# Shaping a nanobody against a Bacillaceae DUF1934 protein

The surface that this nanobody covers is built mostly from β-strands, with a few adjoining loops. It belongs to a DUF1934 domain-containing protein from Bacillaceae, and it mixes aromatic and aliphatic side chains with polar and charged groups.

Target sequence: MAQPLKKSVHVRLKSTICHPNVEKETFDIETTGELTLKGNQSYLVYEEVQDEKIVRTTVKLGGKSALILRSGGVKMRLPFESGELQTGSYDTDYGTLMITTNTTHLHFEDGYFHVEYELLINDEVAGTYTLELIYTEAD

Starting nanobody: EVQLVESGGGLVQPGGSLTLSCAASGFDVSRFLMAWYRQAPGKKRELVAYILVNGSTFYMKSVKGRFTISRDNAKNSVYLQMNSLRAEDTAVYYCAAINLFSFNGYWGQGTLVTVSS

Predicted complex (target, then binder):
């Protein structure tokens, strides 16, 4: 039975947030993380500092779906499956916000993750998001 | 430093009106989901209203038609106009700012609204 393979990776996160009638926002972040390969599943973990707190992000990729989990200053669950509405959440000390993802594009392969989705809150589109992760083995 | 400061709470008779204000510093309210939550004594915190970055609004069922949330980007402030107040609206009201991508969130200290004869 194959053991999980762990690698240090360089991570580049590019995201675009488009709200109707509002100027689009873009983010381009570089960090380091850890990639764990276990069977047909890939787990990418990286950390960033937000407001002096460490925020840990886990991206789980496998099968026809992806899941983004964030913890630390927030607890966030964003599930993605192309052609399916999925229920997620944003949990903070300030309260819980239930959300729905409508995934319009989902593609991942070795070193690359790309998702496009609408975020819905109470059945209204709150924004359209593009997220792209590039992760390459660090020496 | 990031701060949210609520004001405008007080004692009001049933059927009266109040305007709550939330002044923000250290970030731009135009880039956040801005929300009002409330917590009545002995009850869980509940979402009252929010305004999205694009200006779309949501109201909980019991306040729809009576409350109006608005944002003034020039003053970096958010407001909750509360009309036709009822005893059930008595609570501490909290302003919150939520980034829907990173979920960086900020929370005010609260302002007390009491609806009583």
């Amino acid at each position: 039975m194959a053991q999980p393979l762990k690698k240090s990776v360089h991570v580049r996160l590019k995201s675009t947030i488009c709200h109707p009638n509002v100027e689009k926002e873009t983010f381009d972040i570089e960090t380091t993380g850890e990639l764990t390969l276990k069977g047909n599943q890939s787990y990418l973990v990286y950390e960033e500092v937000q407001d002096e707190k460490i925020v840990r992000t886990t991206v789980k990729l496998g099968g026809k779906s992806a899941l983004i989990l964030r913890s630390g200053g927030v607890k966030m669950r964003l599930p993605f499956e192309s052609g399916e509405l999925q229920t997620g959440s944003y949990d903070t000390d300030y309260g819980t916000l239930m959300i729905t993802t409508n995934t319009t594009h989902l593609h991942f392969e070795d070193g690359y993750f790309h998702v496009e989705y609408e975020l819905l809150i109470n059945d209204e589109v709150a924004g359209t998001y593009t997220l792209e992760l590039i992760y390459t083995e660090a020496d | 430093e990031v701060q949210l400061v609520e004001s405008g709470g007080g004692l009001v008779q049933p059927g009266g009106s109040l305007t709550l204000s939330c002044a923000a510093s250290g970030f731009d309210v135009s880039r956040f989901l801005m929300a009002w939550y409330r917590q009545a004594p002995g009850k869980k915190r509940e979402l009252v209203a929010y305004i999205l970055v694009n200006g779309s609004t949501f109201y909980m069922k019991s306040v729809k038609g009576r409350f109006t949330i608005s944002r003034d980007n020039a003053k970096n402030s958010v407001y909750l106009q509360m009309n036709s107040l009822r005893a059930e609206d008595t609570a501490v009201y909290y302003c919150a700012a939520i980034n829907l991508f990173s979920f960086n969130g900020y929370w005010g200290q609260g302002t007390l609204v009491t609806v009583s004869s």

Residues are numbered sequentially along each chain, not by an antibody scheme. Each design changes the current lead, meaning the best nanobody so far. All structures and outcomes here are computed predictions, so real binding may differ.

## Design 1: Y106→L

Y106→L, in CDR3, is predicted to diminish binding. The tyrosine rests against target D51 and hydrogen-bonds to it. Leucine cannot form that bond, a plausible cause, although the variant cannot be placed reliably on the target. The starting nanobody remains the current lead.

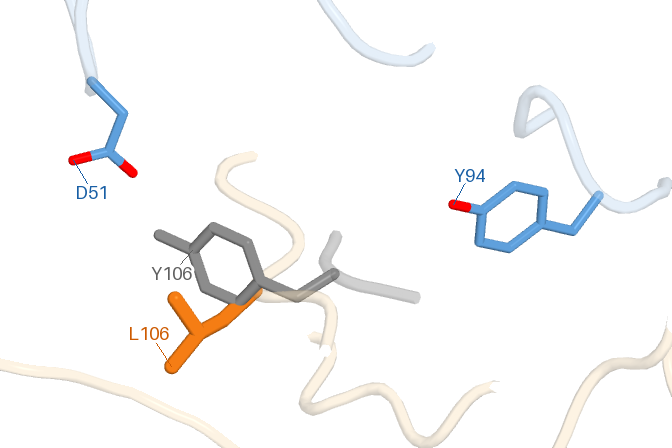
Y106→L near target D51 and Y94, with the old side chain gray, the new one orange and target residues blue. Each close-up shows one of several predicted models, with close polar atoms joined by dashes; the text follows the consensus of the predictions, so the two can differ.

## Design 2: I98→V + L100→V

Predicted affinity is lower with I98→V + L100→V. In the current lead's CDR3, I98 only grazes target Y90, while L100 lies against target Y90, L119 and I121. Shorter side chains may underfill this hydrophobic patch, but the new pose is uncertain and neither change is isolated.

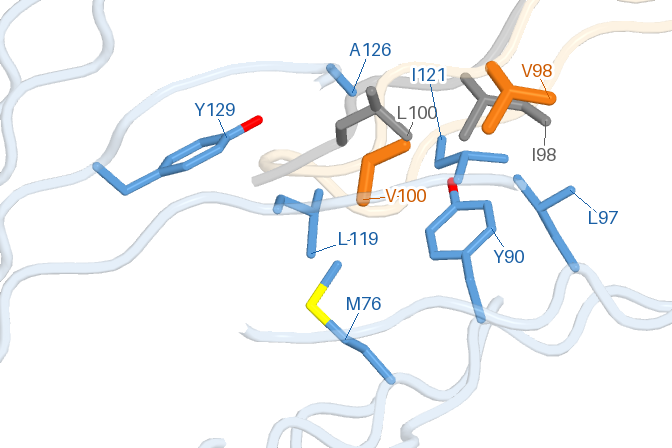
I98→V + L100→V among target Y90, L97, L119 and I121.

## Design 3: N104→T

N104→T brings a predicted gain and becomes the current lead. Both CDR3 residues brush target Q50 and D51, and threonine adds a light touch on target Y90. Elsewhere, framework Y37 and R45 gain hydrogen bonds to the target backbone at T96 and Y94, respectively, while binder L100 and F103 lose some packing. The benefit may therefore come indirectly, from how the nanobody settles.

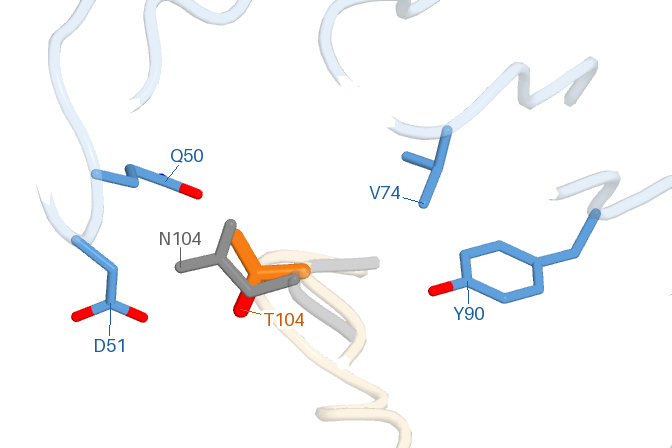
N104→T beside target Q50, D51, V74 and Y90.

## Design 4: L33→F + F101→L + F103→W

With L33→F + F101→L + F103→W, the nanobody is predicted to bind far more tightly, and all three changes are carried forward. In CDR1, F33 presses on target L97 and I121, which leucine scarcely reaches. In CDR3, L101 keeps target S15, I17 and F27 and adds T16, E25 and T26. W103 keeps target M76, Y90 and L119 and extends to I99.

Between them, binder S102 gains packing on target F27 and a backbone hydrogen bond to target Q50. The side chains seem better sized for their sites, though this comparison cannot divide the credit.

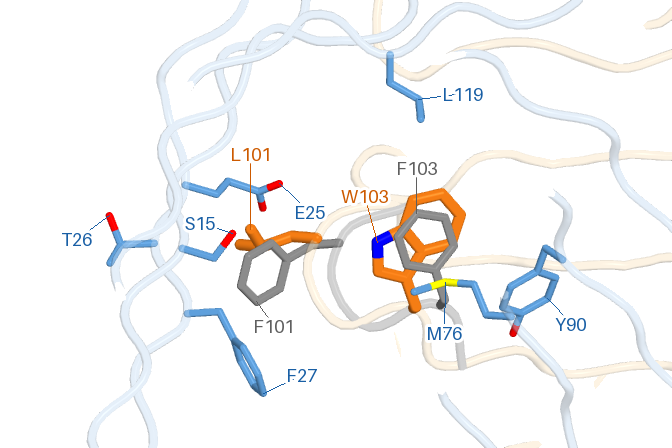
F101→L + F103→W with target S15, E25, T26, F27, M76, Y90 and L119.

## Design 5: N54→S + L101→K

N54→S + L101→K is predicted to be harmful. Serine in CDR2 preserves the contact with target P20, but lysine retains only target I17 and F27 from leucine's broad footprint. A charged, unbranched chain probably fits these strands less well, although the serine may also contribute.

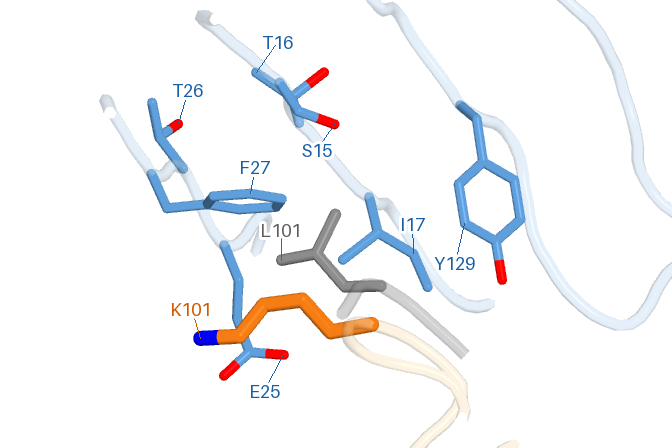
L101→K against target S15, T16, I17, E25, T26 and F27.

## Design 6: L52→M

L52→M leaves predicted affinity about the same and is not kept. The longer CDR2 side chain still touches target A126 and also reaches E124. Packing lost at binder Y37, W103 and W107 may offset that addition.

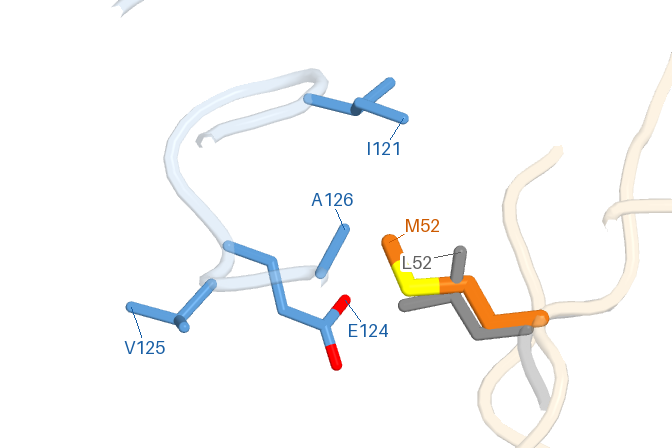
L52→M near target I121, E124, V125 and A126.

## Design 7: S102→T

S102→T is predicted to be harmless, without displacing the current lead. Either residue leans on target F27 and bonds to target Q50 through the backbone, an interaction that needs no extra methyl group.

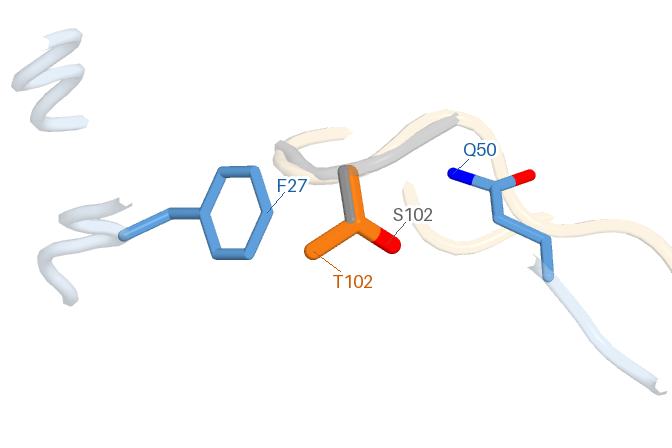
S102→T beside target F27 and Q50.

## Design 8: F33→R + L100→I

A large predicted loss follows F33→R + L100→I, and no dependable pose emerges. Arginine puts a charge where phenylalanine meets the hydrophobic target residues L97 and I121. The β-branched isoleucine might also disturb the backbone hydrogen bond from binder position 100 to target Y129. Either could be responsible.

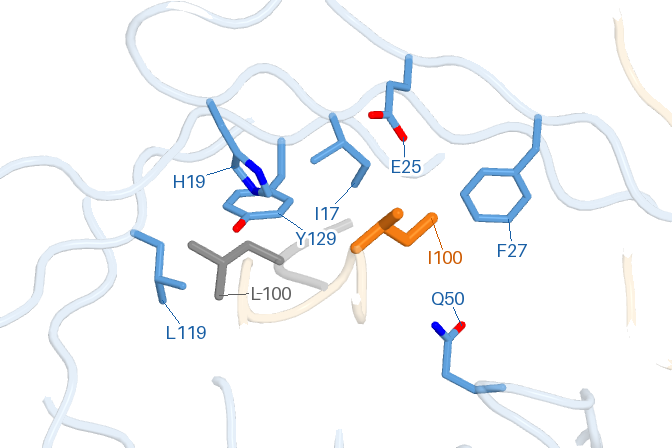
L100→I with nearby target residues, including I17, F27, L119 and Y129.

## Design 9: L100→D + S102→V + Y106→D

L100→D + S102→V + Y106→D is predicted to diminish binding sharply. The original residues hydrogen-bond to target Y129, Q50 and D51, respectively, while the variant's contacts are too uncertain to read. Aspartate may be costly near hydrophobic surface at position 100, and may repel target D51 at position 106.

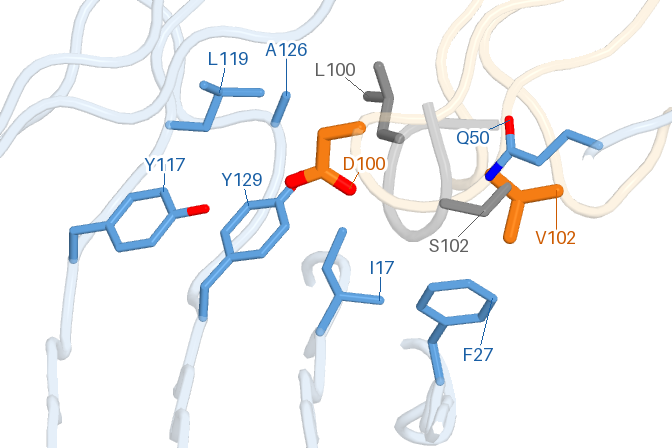
L100→D + S102→V laid onto the current lead's pose, near target F27, Q50, L119 and Y129.

## Design 10: F58→R

Predicted binding is essentially unchanged by F58→R, so the current lead stands. This CDR2 position trades packing on target N122 for packing and a salt bridge with target E124. The cost of stripping water from both charges may cancel their attraction.

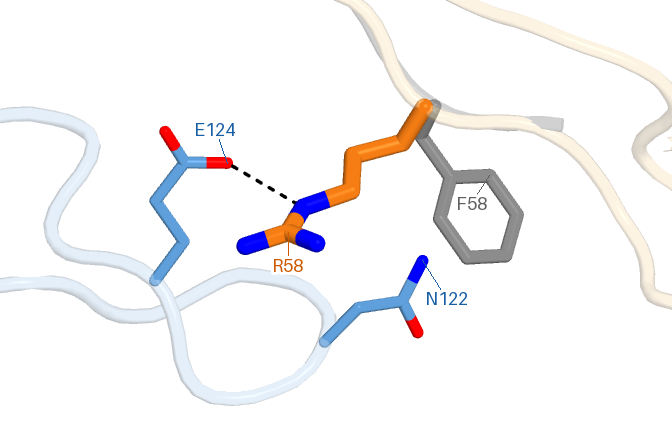
F58→R beside target N122 and E124.

## Design 11: T104→Q

T104→Q is predicted to be neutral and is set aside. Threonine's hydrogen bond to target Q50 gives way to glutamine packing on the same residue, suggesting that this bond is replaceable.

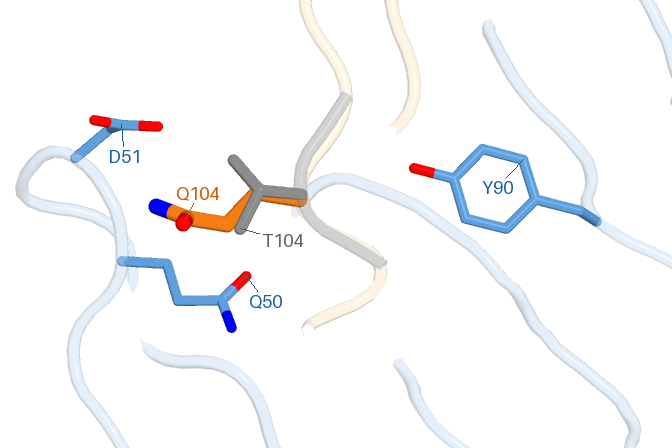
T104→Q near target Q50, D51 and Y90.

## Design 12: Y50→N

With Y50→N, predicted affinity holds steady, and the current lead keeps its CDR2 tyrosine. Asparagine retains the hydrogen bond to target N122 but loses both the packing on target I121 and the bond to its backbone. Binder L100 now meets that isoleucine, perhaps compensating.

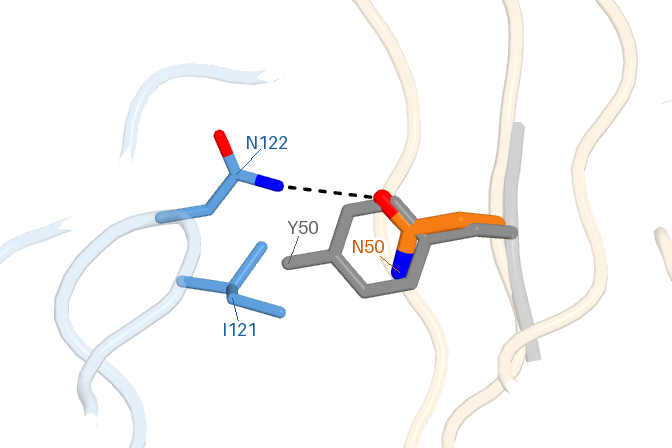
Y50→N beside target I121 and N122.

## Design 13: W103→V

The W103→V variant is predicted to bind much more weakly. Tryptophan spans target M76, Y90, I99 and L119. With valine the pose shifts: the residue sits against target V55, R70, V74 and M76, and framework Y37 loses its hold on target G95 and T96. A large ring here apparently helps seat the whole nanobody.

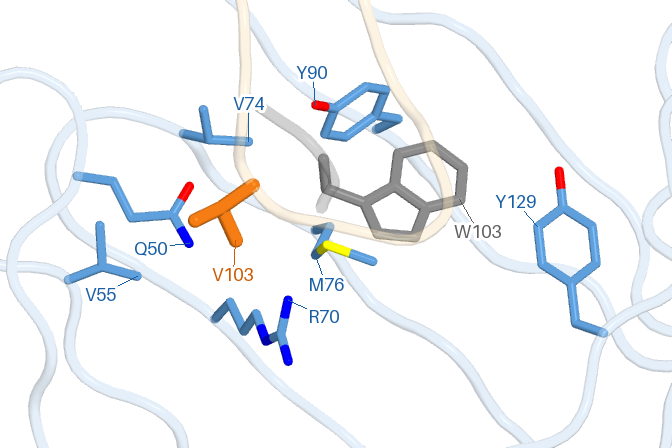
W103→V among target Q50, V55, R70, V74, M76 and Y90.

## Design 14: S102→R

S102→R yields neither a predicted gain nor a loss, and is not adopted. Arginine keeps the contacts with target F27 and Q50 and adds a backbone hydrogen bond to target R70. Since serine, threonine and arginine fare alike, the main chain probably matters most here.

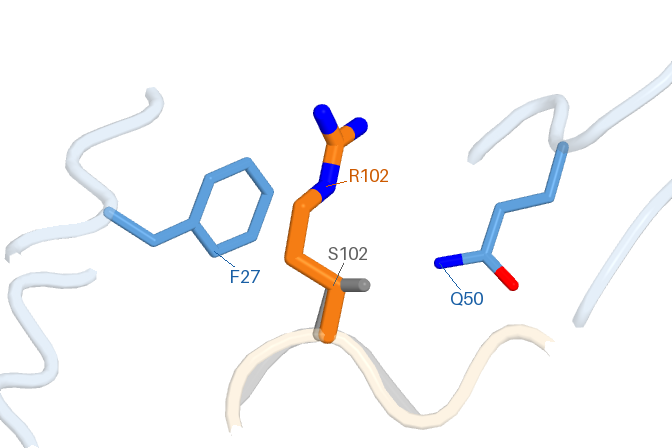
S102→R next to target F27 and Q50.

## Design 15: L101→F

Predicted affinity is far lower after L101→F, which restores the starting residue. The ring touches target S15, T16, I17 and F27 but misses E25 and T26, and neighboring binder S102 loses its contacts with target F27 and Q50. This reversal isolates leucine's value in the current lead, where the bulkier ring may keep the loop from settling.

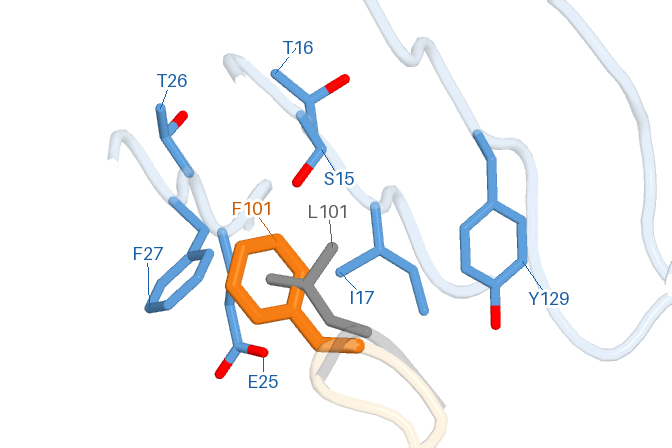
L101→F against target S15, T16, I17, E25, T26 and F27.

## Design 16: I98→F

I98→F gives a predicted loss. Both side chains lie against target Y90, while framework Y37 loses packing on target T96. Crowding is possible, but the contacts do not clearly explain the result.

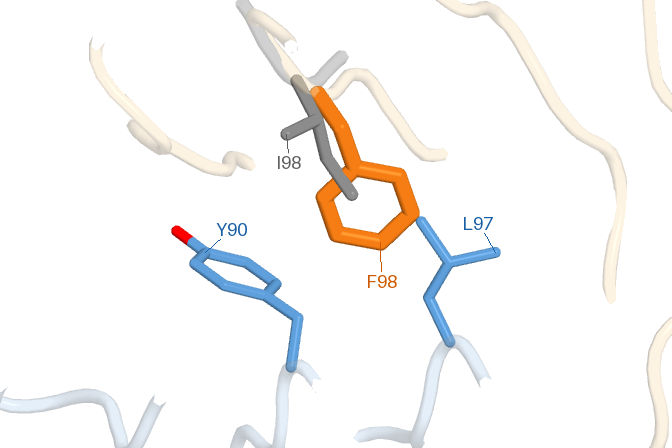
I98→F beside target Y90 and L97.

## Design 17: F58→G + G105→S

F58→G + G105→S is predicted to boost binding, and the pair enters the current lead. In CDR3, glycine offers target Y90 only a backbone hydrogen bond, whereas serine both bonds to it and packs against it. Position 58 gives up its contact with target N122, while binder Y50 gains packing there and binder L100 meets target I121. The serine is a plausible source of the benefit, but neither change is tested alone.

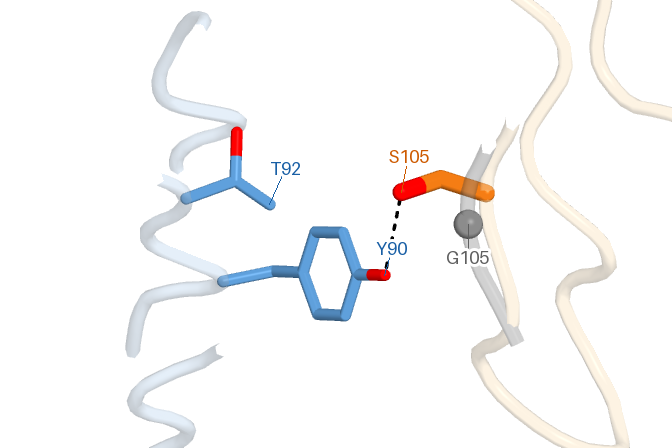
G105→S near target Y90 and T92.

## Design 18: F33→W

F33→W is predicted to be very harmful. Either ring contacts target L97 and I121, while binder L100 switches from target I121 to L119. The larger indole may crowd the site, though such modest contact differences do not account for the size of the effect.

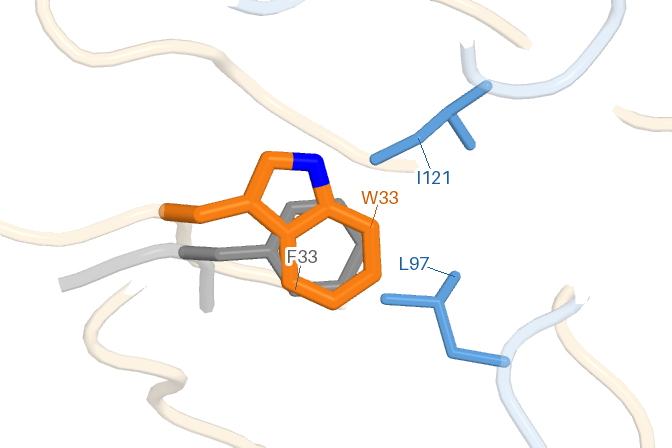
F33→W against target L97 and I121.

## The resulting nanobody

Design 17 is the best overall, with far higher predicted affinity than the start and a confidently modelled interface. It carries L33→F + F58→G + F101→L + F103→W + N104→T + G105→S.

Final sequence: EVQLVESGGGLVQPGGSLTLSCAASGFDVSRFFMAWYRQAPGKKRELVAYILVNGSTGYMKSVKGRFTISRDNAKNSVYLQMNSLRAEDTAVYYCAAINLLSWTSYWGQGTLVTVSS

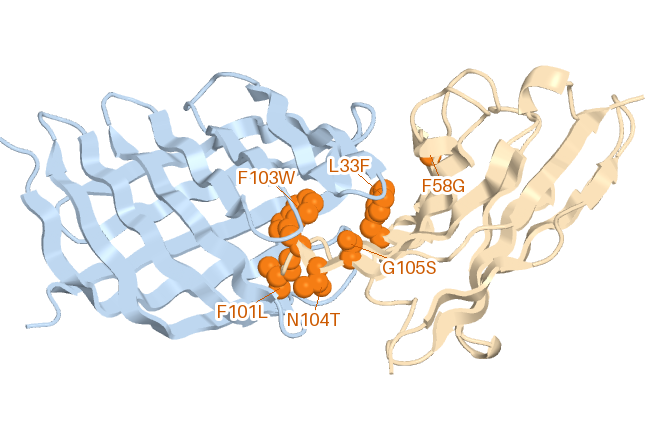
The final complex, with the target pale blue, the binder pale orange and side chains that differ from the start as orange spheres.

## What this target wants

The predictions favor hydrophobic side chains of closely matched size. On the binder, that means a large aromatic at 103 over target M76, Y90, I99 and L119, leucine at 101 across the strands bearing target I17 and F27, and phenylalanine at 33 against target L97 and I121. They also favor keeping binder I98, L100 and Y106.

Polar contacts complete the modelled interface: binder S105 bonds to target Y90, framework Y37 and R45 bond to the target backbone, and binder R31 pairs with target E25. Threonine or glutamine serves at binder position 104, and positions 50, 52, 58 and 102 tolerate the single changes tried.

The predictions argue against shrinking 103 to valine, or enlarging 33 to tryptophan and 98 or 101 to phenylalanine. Charges at 33, 100 and 101 also look best avoided, although that evidence comes only from combined changes.